User: What is the target, and where does the binder sit?

Reply: It is a Fic/DOC family protein from an unclassified Methanothrix, possibly just one domain. The site is mostly helical, with adjoining loops, and mixes hydrophobic and charged side chains. All structures here are computed, and each effect comes from comparing predicted interfaces, not from measurement.

User: Here is the target: MEKLTEEKVTQIHDFLIAEMGGNPGIRDRATLYFLVEAINHEKDLFRKAAYALFLADRHPFWDGQKRTAFALADFILRENSYRFNRDDRTEIMRVIIRIAEYRCPEGEVIDAIAEWIKKKALMLE

And here is the starting 88-residue minibinder: SKEEVRSQMRLFLHLLRFLYFMFPDISAERFREIILRDGERMANLFSDESDSEELSRFRKKVRRMADSPDDEEAFWDSDDDLDFFDDD

Predicted complex (target, then binder):
């Protein structure tokens, strides 16, 4: 799998802002950098996708954190022959909102989120 | 570079697909309109950095996505990408 970059995450974010609204821009470059590095160092696919959802908690952009988190996790899955089911979109957004609002220590919840993602992911044929 | 342009084309196709995924009430007709409009806008942005064959393949993928929005495999199929470099 190709290494994730800050530029690619920013491209995802900027696209979603342009199409769905919100204030553009990076709020905290260091936060964005550390998120990308954490995702790249994780070897398990579903843990990588779980860390991508924590973009919603880390808040590297001014707006669009939850949308970007969702799109990034889905992009990671699709690059590895998986995808989210469109029928689960509301449940997935609910999980992302909880990540953004409840500040759970990621070390305590990351494996549970990864297991949940694994149950929701569909293999691409 | 050509590799960077292809990577951006793939990312853009993914993001167009993701819009369909995110809009709970979007009709196939409205999705088609958005995809064709946004796809052509992006094709124009790629025109300076891509050859005509890559651009033609991009437009074909956009049109296929617009015509078959539920076909999840259409834009991650790397074999189709390789076949399209061998122009008929």
């Amino acid at each position: 799998m190709e290494k994730l970059t800050e530029e690619k995450v920013t491209q995802i974010h900027d696209f979603l802002i342009a199409e769905m609204g919100g204030n553009p821009g990076i709020r905290d470059r260091a936060t964005l950098y550390f998120l990308v590095e954490a995702i790249n160092h994780e070897k398990d696919l579903f843990r990588k996708a779980a860390y991508a959802l924590f973009l919603a908690d880390r808040h590297p952009f001014w707006d669009g954190q939850k949308r970007t988190a969702f799109a990034l996790a889905d992009f990671i899955l699709r690059e590895n022959s998986y995808r989210f089911n469109r029928d689960d979109r509301t449940e997935i957004m609910r999980v992302i909102i909880r990540i953004a609002e409840y500040r759970c220590p990621e070390g305590e919840v990351i494996d549970a989120i990864a297991e949940w993602i694994k149950k929701k992911a569909l293999m691409l044929e | 570079s050509k590799e960077e342009v292809r990577s951006q084309m793939r990312l853009f196709l993914h993001l167009l697909r993701f819009l369909y995924f995110m809009f709970p009430d979007i009709s196939a007709e409205r999705f088609r309109e958005i995809i064709l409009r946004d796809g052509e806008r992006m094709a124009n942005l790629f025109s300076d950095e891509s050859d005509s064959e890559e651009l033609s393949r991009f437009r074909k993928k956009v049109r296929r996505m617009a015509d078959s929005p539920d076909d999840e495999e259409a834009f991650w199929d790397s074999d189709d990408d390789l076949d399209f470099f061998d122009d008929d």

Do the binder swaps F18V+D77N leave predicted binding unchanged?

Reply: No, predicted binding goes up. In the binder's first helix, V18 keeps the old ring's packing on target F70 and A71 but gives up L16. In its fourth helix, N77 packs on and hydrogen-bonds to target R83, where aspartate had no steady contact. Either swap could be responsible, and both enter the working design.

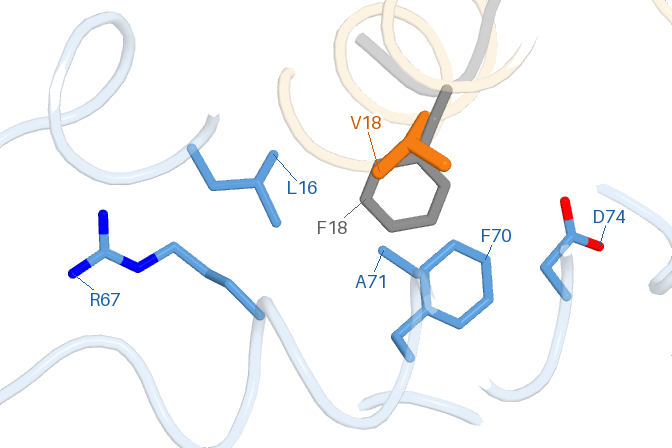
F18V beside target L16, F70 and A71, with the old side chain gray, the new one orange and target residues blue. Only one of the repeated predictions is pictured each time, with dashes for its possible hydrogen bonds; the text goes by what most predictions agree on, which may be fewer bonds.

User: If the binder carried Y20Q+F21W, would its modelled binding get stronger?

Reply: No, it is predicted to weaken instead. Binder F21 nestles among target F70, R86, R89, I92 and M93. The bulkier tryptophan adds a backbone hydrogen bond to R89 but loses M93, while binder Q20 loses the backbone bond to target R86. The working design stays.

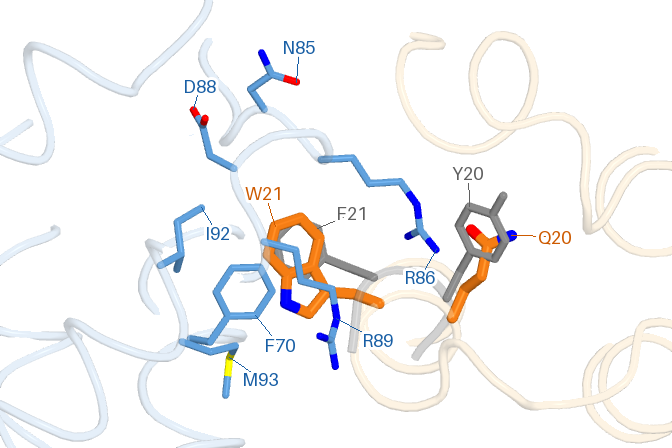
Y20Q+F21W near target F70, R86, R89, I92 and M93.

User: How would predicted binding shift with Y20I+M22L?

Reply: It would probably strengthen, and both swaps carry forward. Binder I20 keeps the backbone bond to target R86 without tyrosine's packing. Binder L22 lets go of target F70 but holds M20, R67 and M93. The gain may lie elsewhere: on the second helix, binder R30 now forms a salt bridge with target E19, and I34 packs against that glutamate.

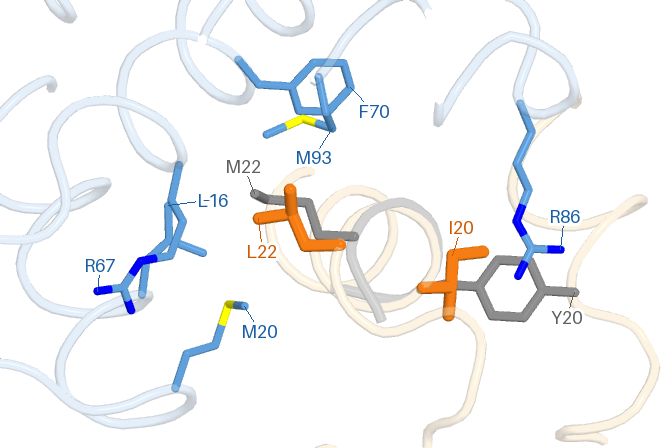
Y20I+M22L with target M20, R67, F70, R86 and M93.

User: Does the L19Q+R30Y variant lose predicted affinity?

Reply: Yes, a great deal is lost in the model, so it is dropped. Binder L19 packs on target F15, E19 and M20, and the polar glutamine loses M20. Binder Y30 cannot replace arginine's salt bridge to target E19. Hydrophobic packing and charge pairing suffer together, so the blame cannot be divided.

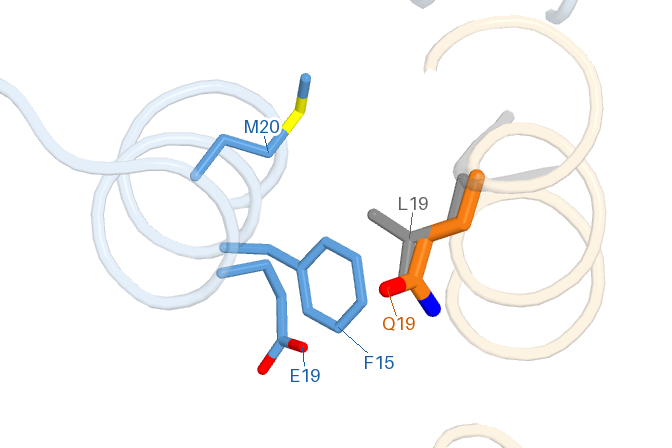
L19Q beside target F15, E19 and M20.

User: Does L22Y+R37I retain, exceed or fall short of the working design's predicted binding?

Reply: It falls short in the prediction and is set aside. Binder Y22 keeps leucine's packing partners and adds a backbone bond to target R89. Binder I37, however, loses arginine's salt bridge to target E19. That missing charge is a plausible cause, though tyrosine may also fit less well.

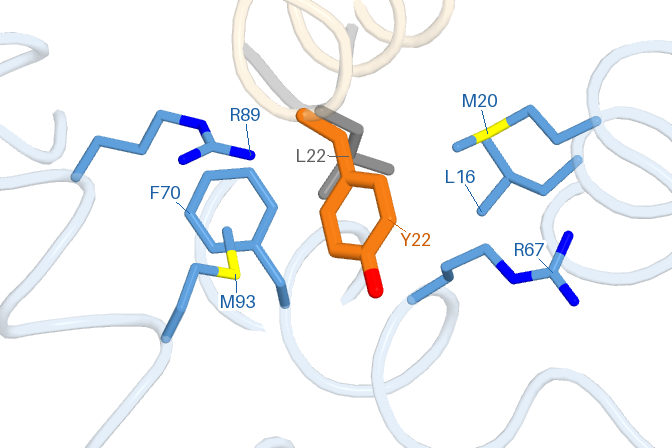
L22Y among target M20, R67, R89 and M93.

User: Is the binder expected to bind better with S7A+F21I?

Reply: No, it is expected to bind worse, and neither swap stays. Alanine lacks the hydroxyl that bonds binder S7 to target K8. Binder I21 gains a backbone bond to target R89 but misses I92 and M93, suggesting it is too short for phenylalanine's space.

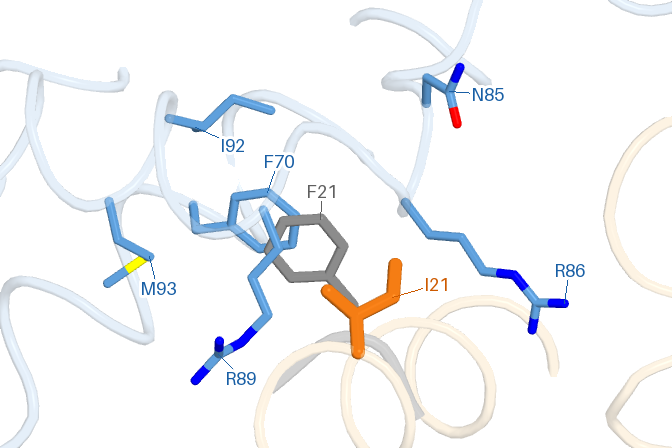
F21I near target F70, R86, R89, I92 and M93.

User: Does L15W+F21Y leave computed binding unchanged?

Reply: No, computed binding drops sharply, and the variant is discarded. Binder L15 normally rests on target I12 and F15, and F21 has largely hydrophobic neighbours. A much larger ring or an added hydroxyl might be hard to accommodate, but the model cannot place this variant reliably, so contacts offer no explanation.

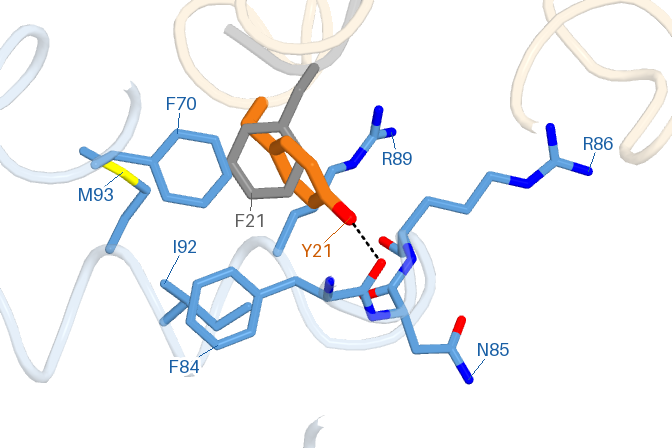
F21Y with target F70, R86, R89, I92 and M93.

User: Would S7A+L22V make predicted binding stronger?

Reply: No, it would weaken in the model, so the working design stands. Binder A7 again loses the bond to target K8. Binder V22, shorter than leucine, reaches target M20 but neither R67 nor M93. Both losses could matter.

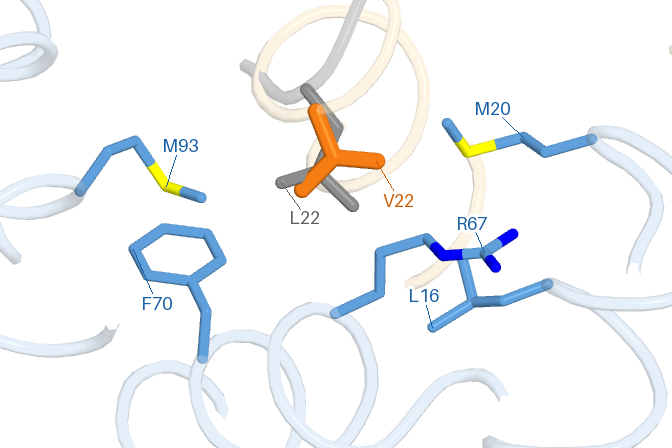
L22V with target M20, R67 and M93.

User: How would modelled binding shift with R17M+R30I?

Reply: It would likely weaken, and the pair is left behind. Binder M17 removes a positive charge near target R78, but also arginine's packing there. Binder I30 gives up the salt bridge to target E19. Any relief from repulsion seems outweighed by lost contacts.

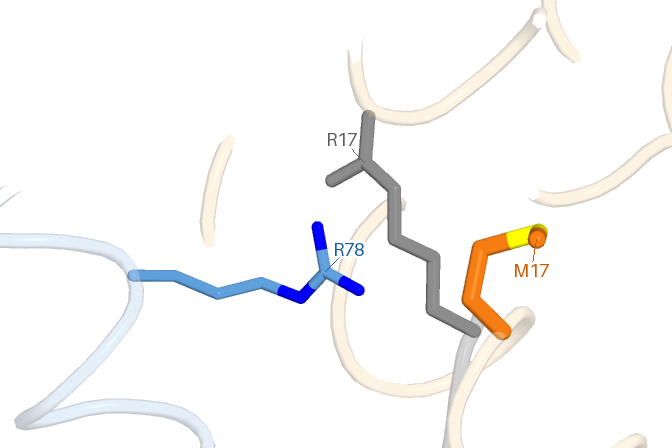
R17M near target R78.

User: Does F23K+I34V lose predicted affinity?

Reply: No, predicted affinity is roughly preserved, and the working design is unchanged. At binder loop position 23, lysine packs on target M20 as phenylalanine does, so a ring seems unnecessary. Binder V34 keeps isoleucine's contact with target E19 and adds F15.

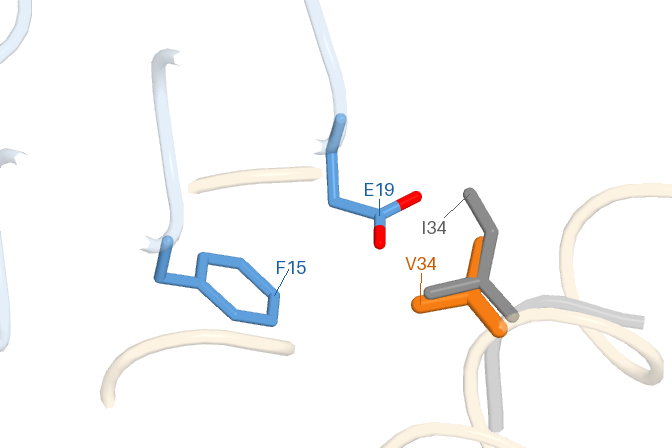
I34V beside target F15 and E19.

User: Where does F21L+L22F stand against the working design's predicted binding?

Reply: It falls far short in the model and is dropped. Binder L21 retains only target R86, losing F70, R89, I92 and M93. Binder F22 picks up target F70 and keeps M93, but leaves M20 and R67. Moving the ring along one position apparently cannot replace its original packing.

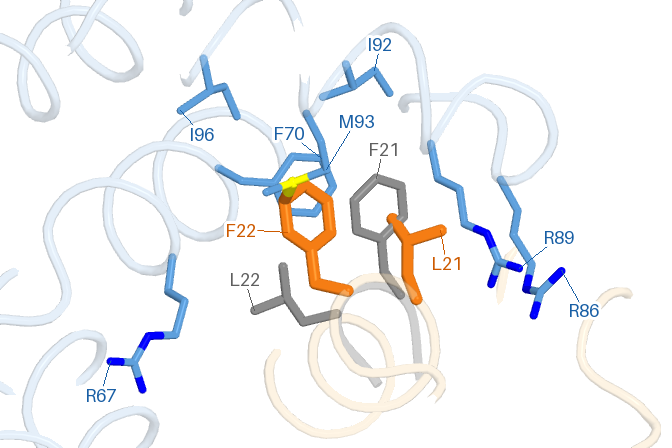
F21L+L22F among target R67, F70, R86, R89, I92 and M93.

User: Is predicted binding better with F23D+E49P?

Reply: Yes, it is predicted to be better, and both swaps join the working design. Binder D23 only grazes target M20, where phenylalanine packed, and position 49 in the third helix has no steady target contact before or after. Binder L19 even loses target F15 and E19. The contacts do not explain this gain.

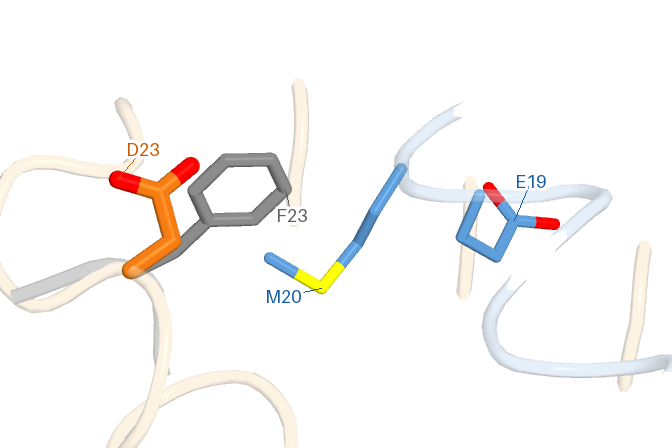
F23D near target E19 and M20.

User: Does L19K+L22I leave modelled binding unchanged?

Reply: No, modelled binding goes down steeply, so neither is kept. Binder K19 gains a salt bridge to target E19 but abandons leucine's packing on M20. Binder I22, branched closer to the backbone than leucine, loses target M93. The new charge pair apparently cannot repay the lost hydrophobic contact.

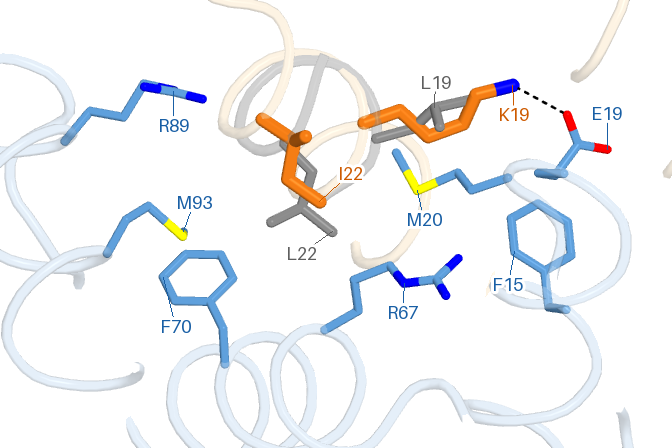
L19K+L22I with target E19, M20, R67 and M93.

User: If the binder carried D23S+W76R, would computed binding get stronger?

Reply: No, it is computed to weaken, and the variant is set aside. Binder S23 skims target M20 much as aspartate does. Binder W76 packs on target F70, F84 and R86 and hydrogen-bonds to R78 and the F84 backbone. Arginine holds none of these, and the binder shifts position, making the lost tryptophan the likelier cause.

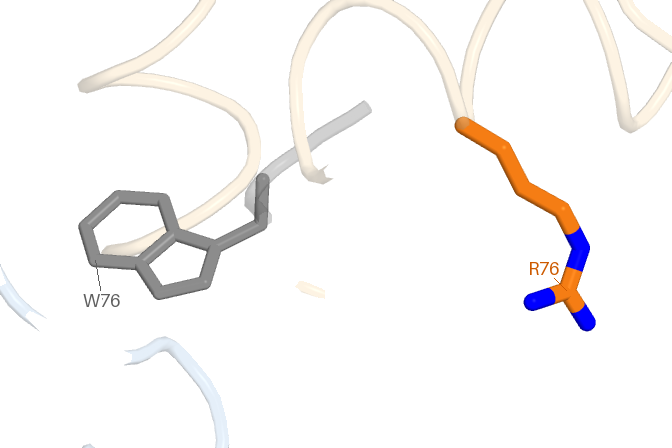
W76R, with the old binder laid onto the new pose and no target residue near enough to draw.

User: How would predicted binding shift with I34V+D79E?

Reply: It would probably hold steady, so nothing is adopted. Binder V34 again adds target F15 to its E19 contact. In a binder loop, D79 packs on target L124, whereas the longer glutamate only brushes L124 and E125, with little apparent consequence.

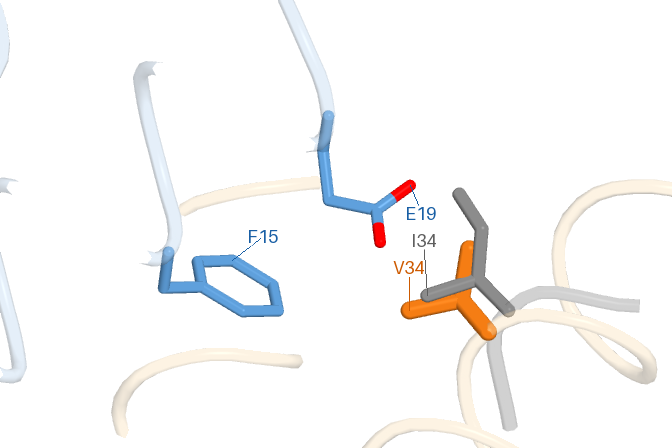
I34V next to target F15 and E19.

User: Does I34V+A74E lose modelled affinity?

Reply: No, modelled affinity is about the same, and the working design remains. Binder V34 touches target F15 and E19 as before. Binder position 74 has no steady target contact as alanine or glutamate, which may be why the charge is tolerated.

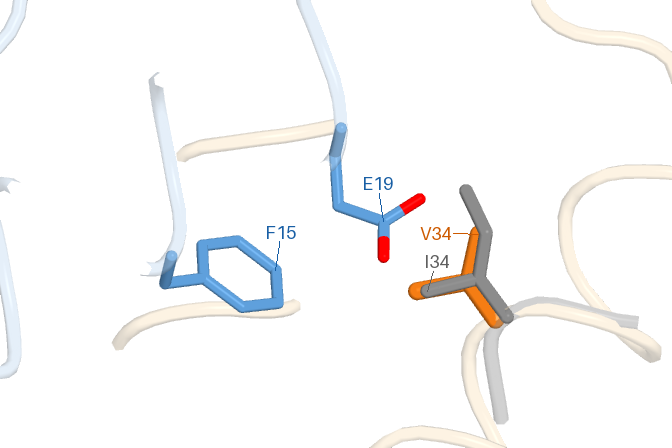
I34V with target F15 and E19.

User: Does S52R+E72D retain, exceed or fall short of the working design's predicted binding?

Reply: It roughly retains it in the prediction and is not adopted. Binder position 52 makes no steady target contact either way. Binder D72, though shorter than glutamate, keeps the salt bridge to target R86, suggesting either acid serves.

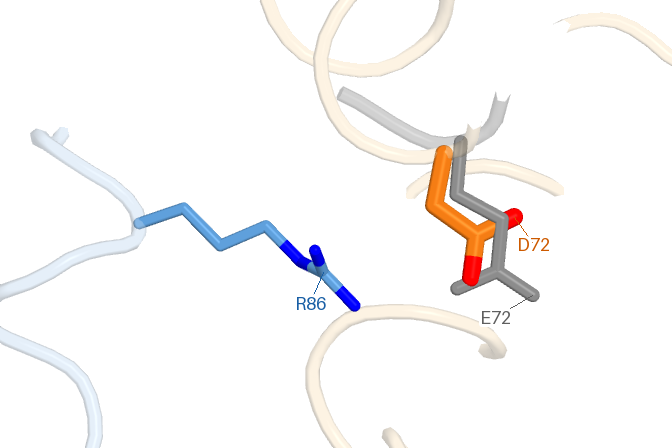
E72D beside target R86.

User: Which design comes out best overall?

Reply: The one carrying F18V+Y20I+M22L+F23D+E49P+D77N, which has a confidently modelled interface and is predicted to bind far better than the start.

Its sequence is: SKEEVRSQMRLFLHLLRVLIFLDPDISAERFREIILRDGERMANLFSDPSDSEELSRFRKKVRRMADSPDDEEAFWNSDDDLDFFDDD

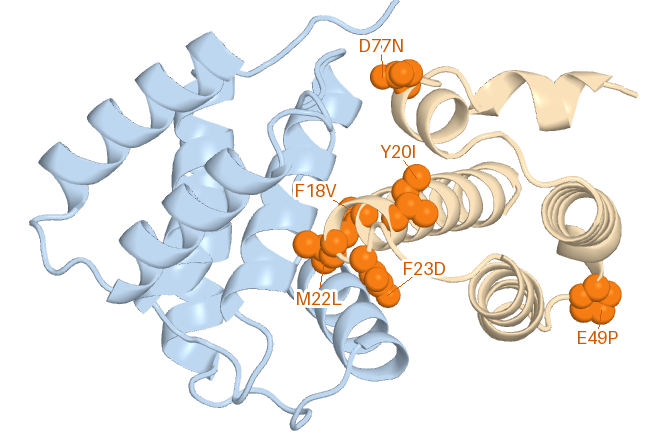
The final complex, with the target pale blue, the binder pale orange and side chains that differ from the start as orange spheres.

User: What does this target want from a binder?

Reply: Swaps come in pairs here, so individual preferences are inferences. The predictions favor a hydrophobic face on the binder's first helix: L15 on target I12 and F15, V18 on F70 and A71, and L19 on M20. They especially favor phenylalanine at binder 21, reaching target I92 and M93, and leucine at 22, spanning target M20, R67 and M93.

Around that core, they favor binder W76 against target F70 and F84, arginines at binder 30 and 37 for target E19, and an acid at binder 72 for target R86. Binder S7 and N77 supply hydrogen bonds to target K8 and R83. Binder position 34 accepts valine or isoleucine, and 23 needs no ring.

The predictions argue against polar or charged side chains at binder 19, replacing F21 or L22 with the other hydrophobic shapes tried, giving up W76, and stripping away the arginines that pair with target E19.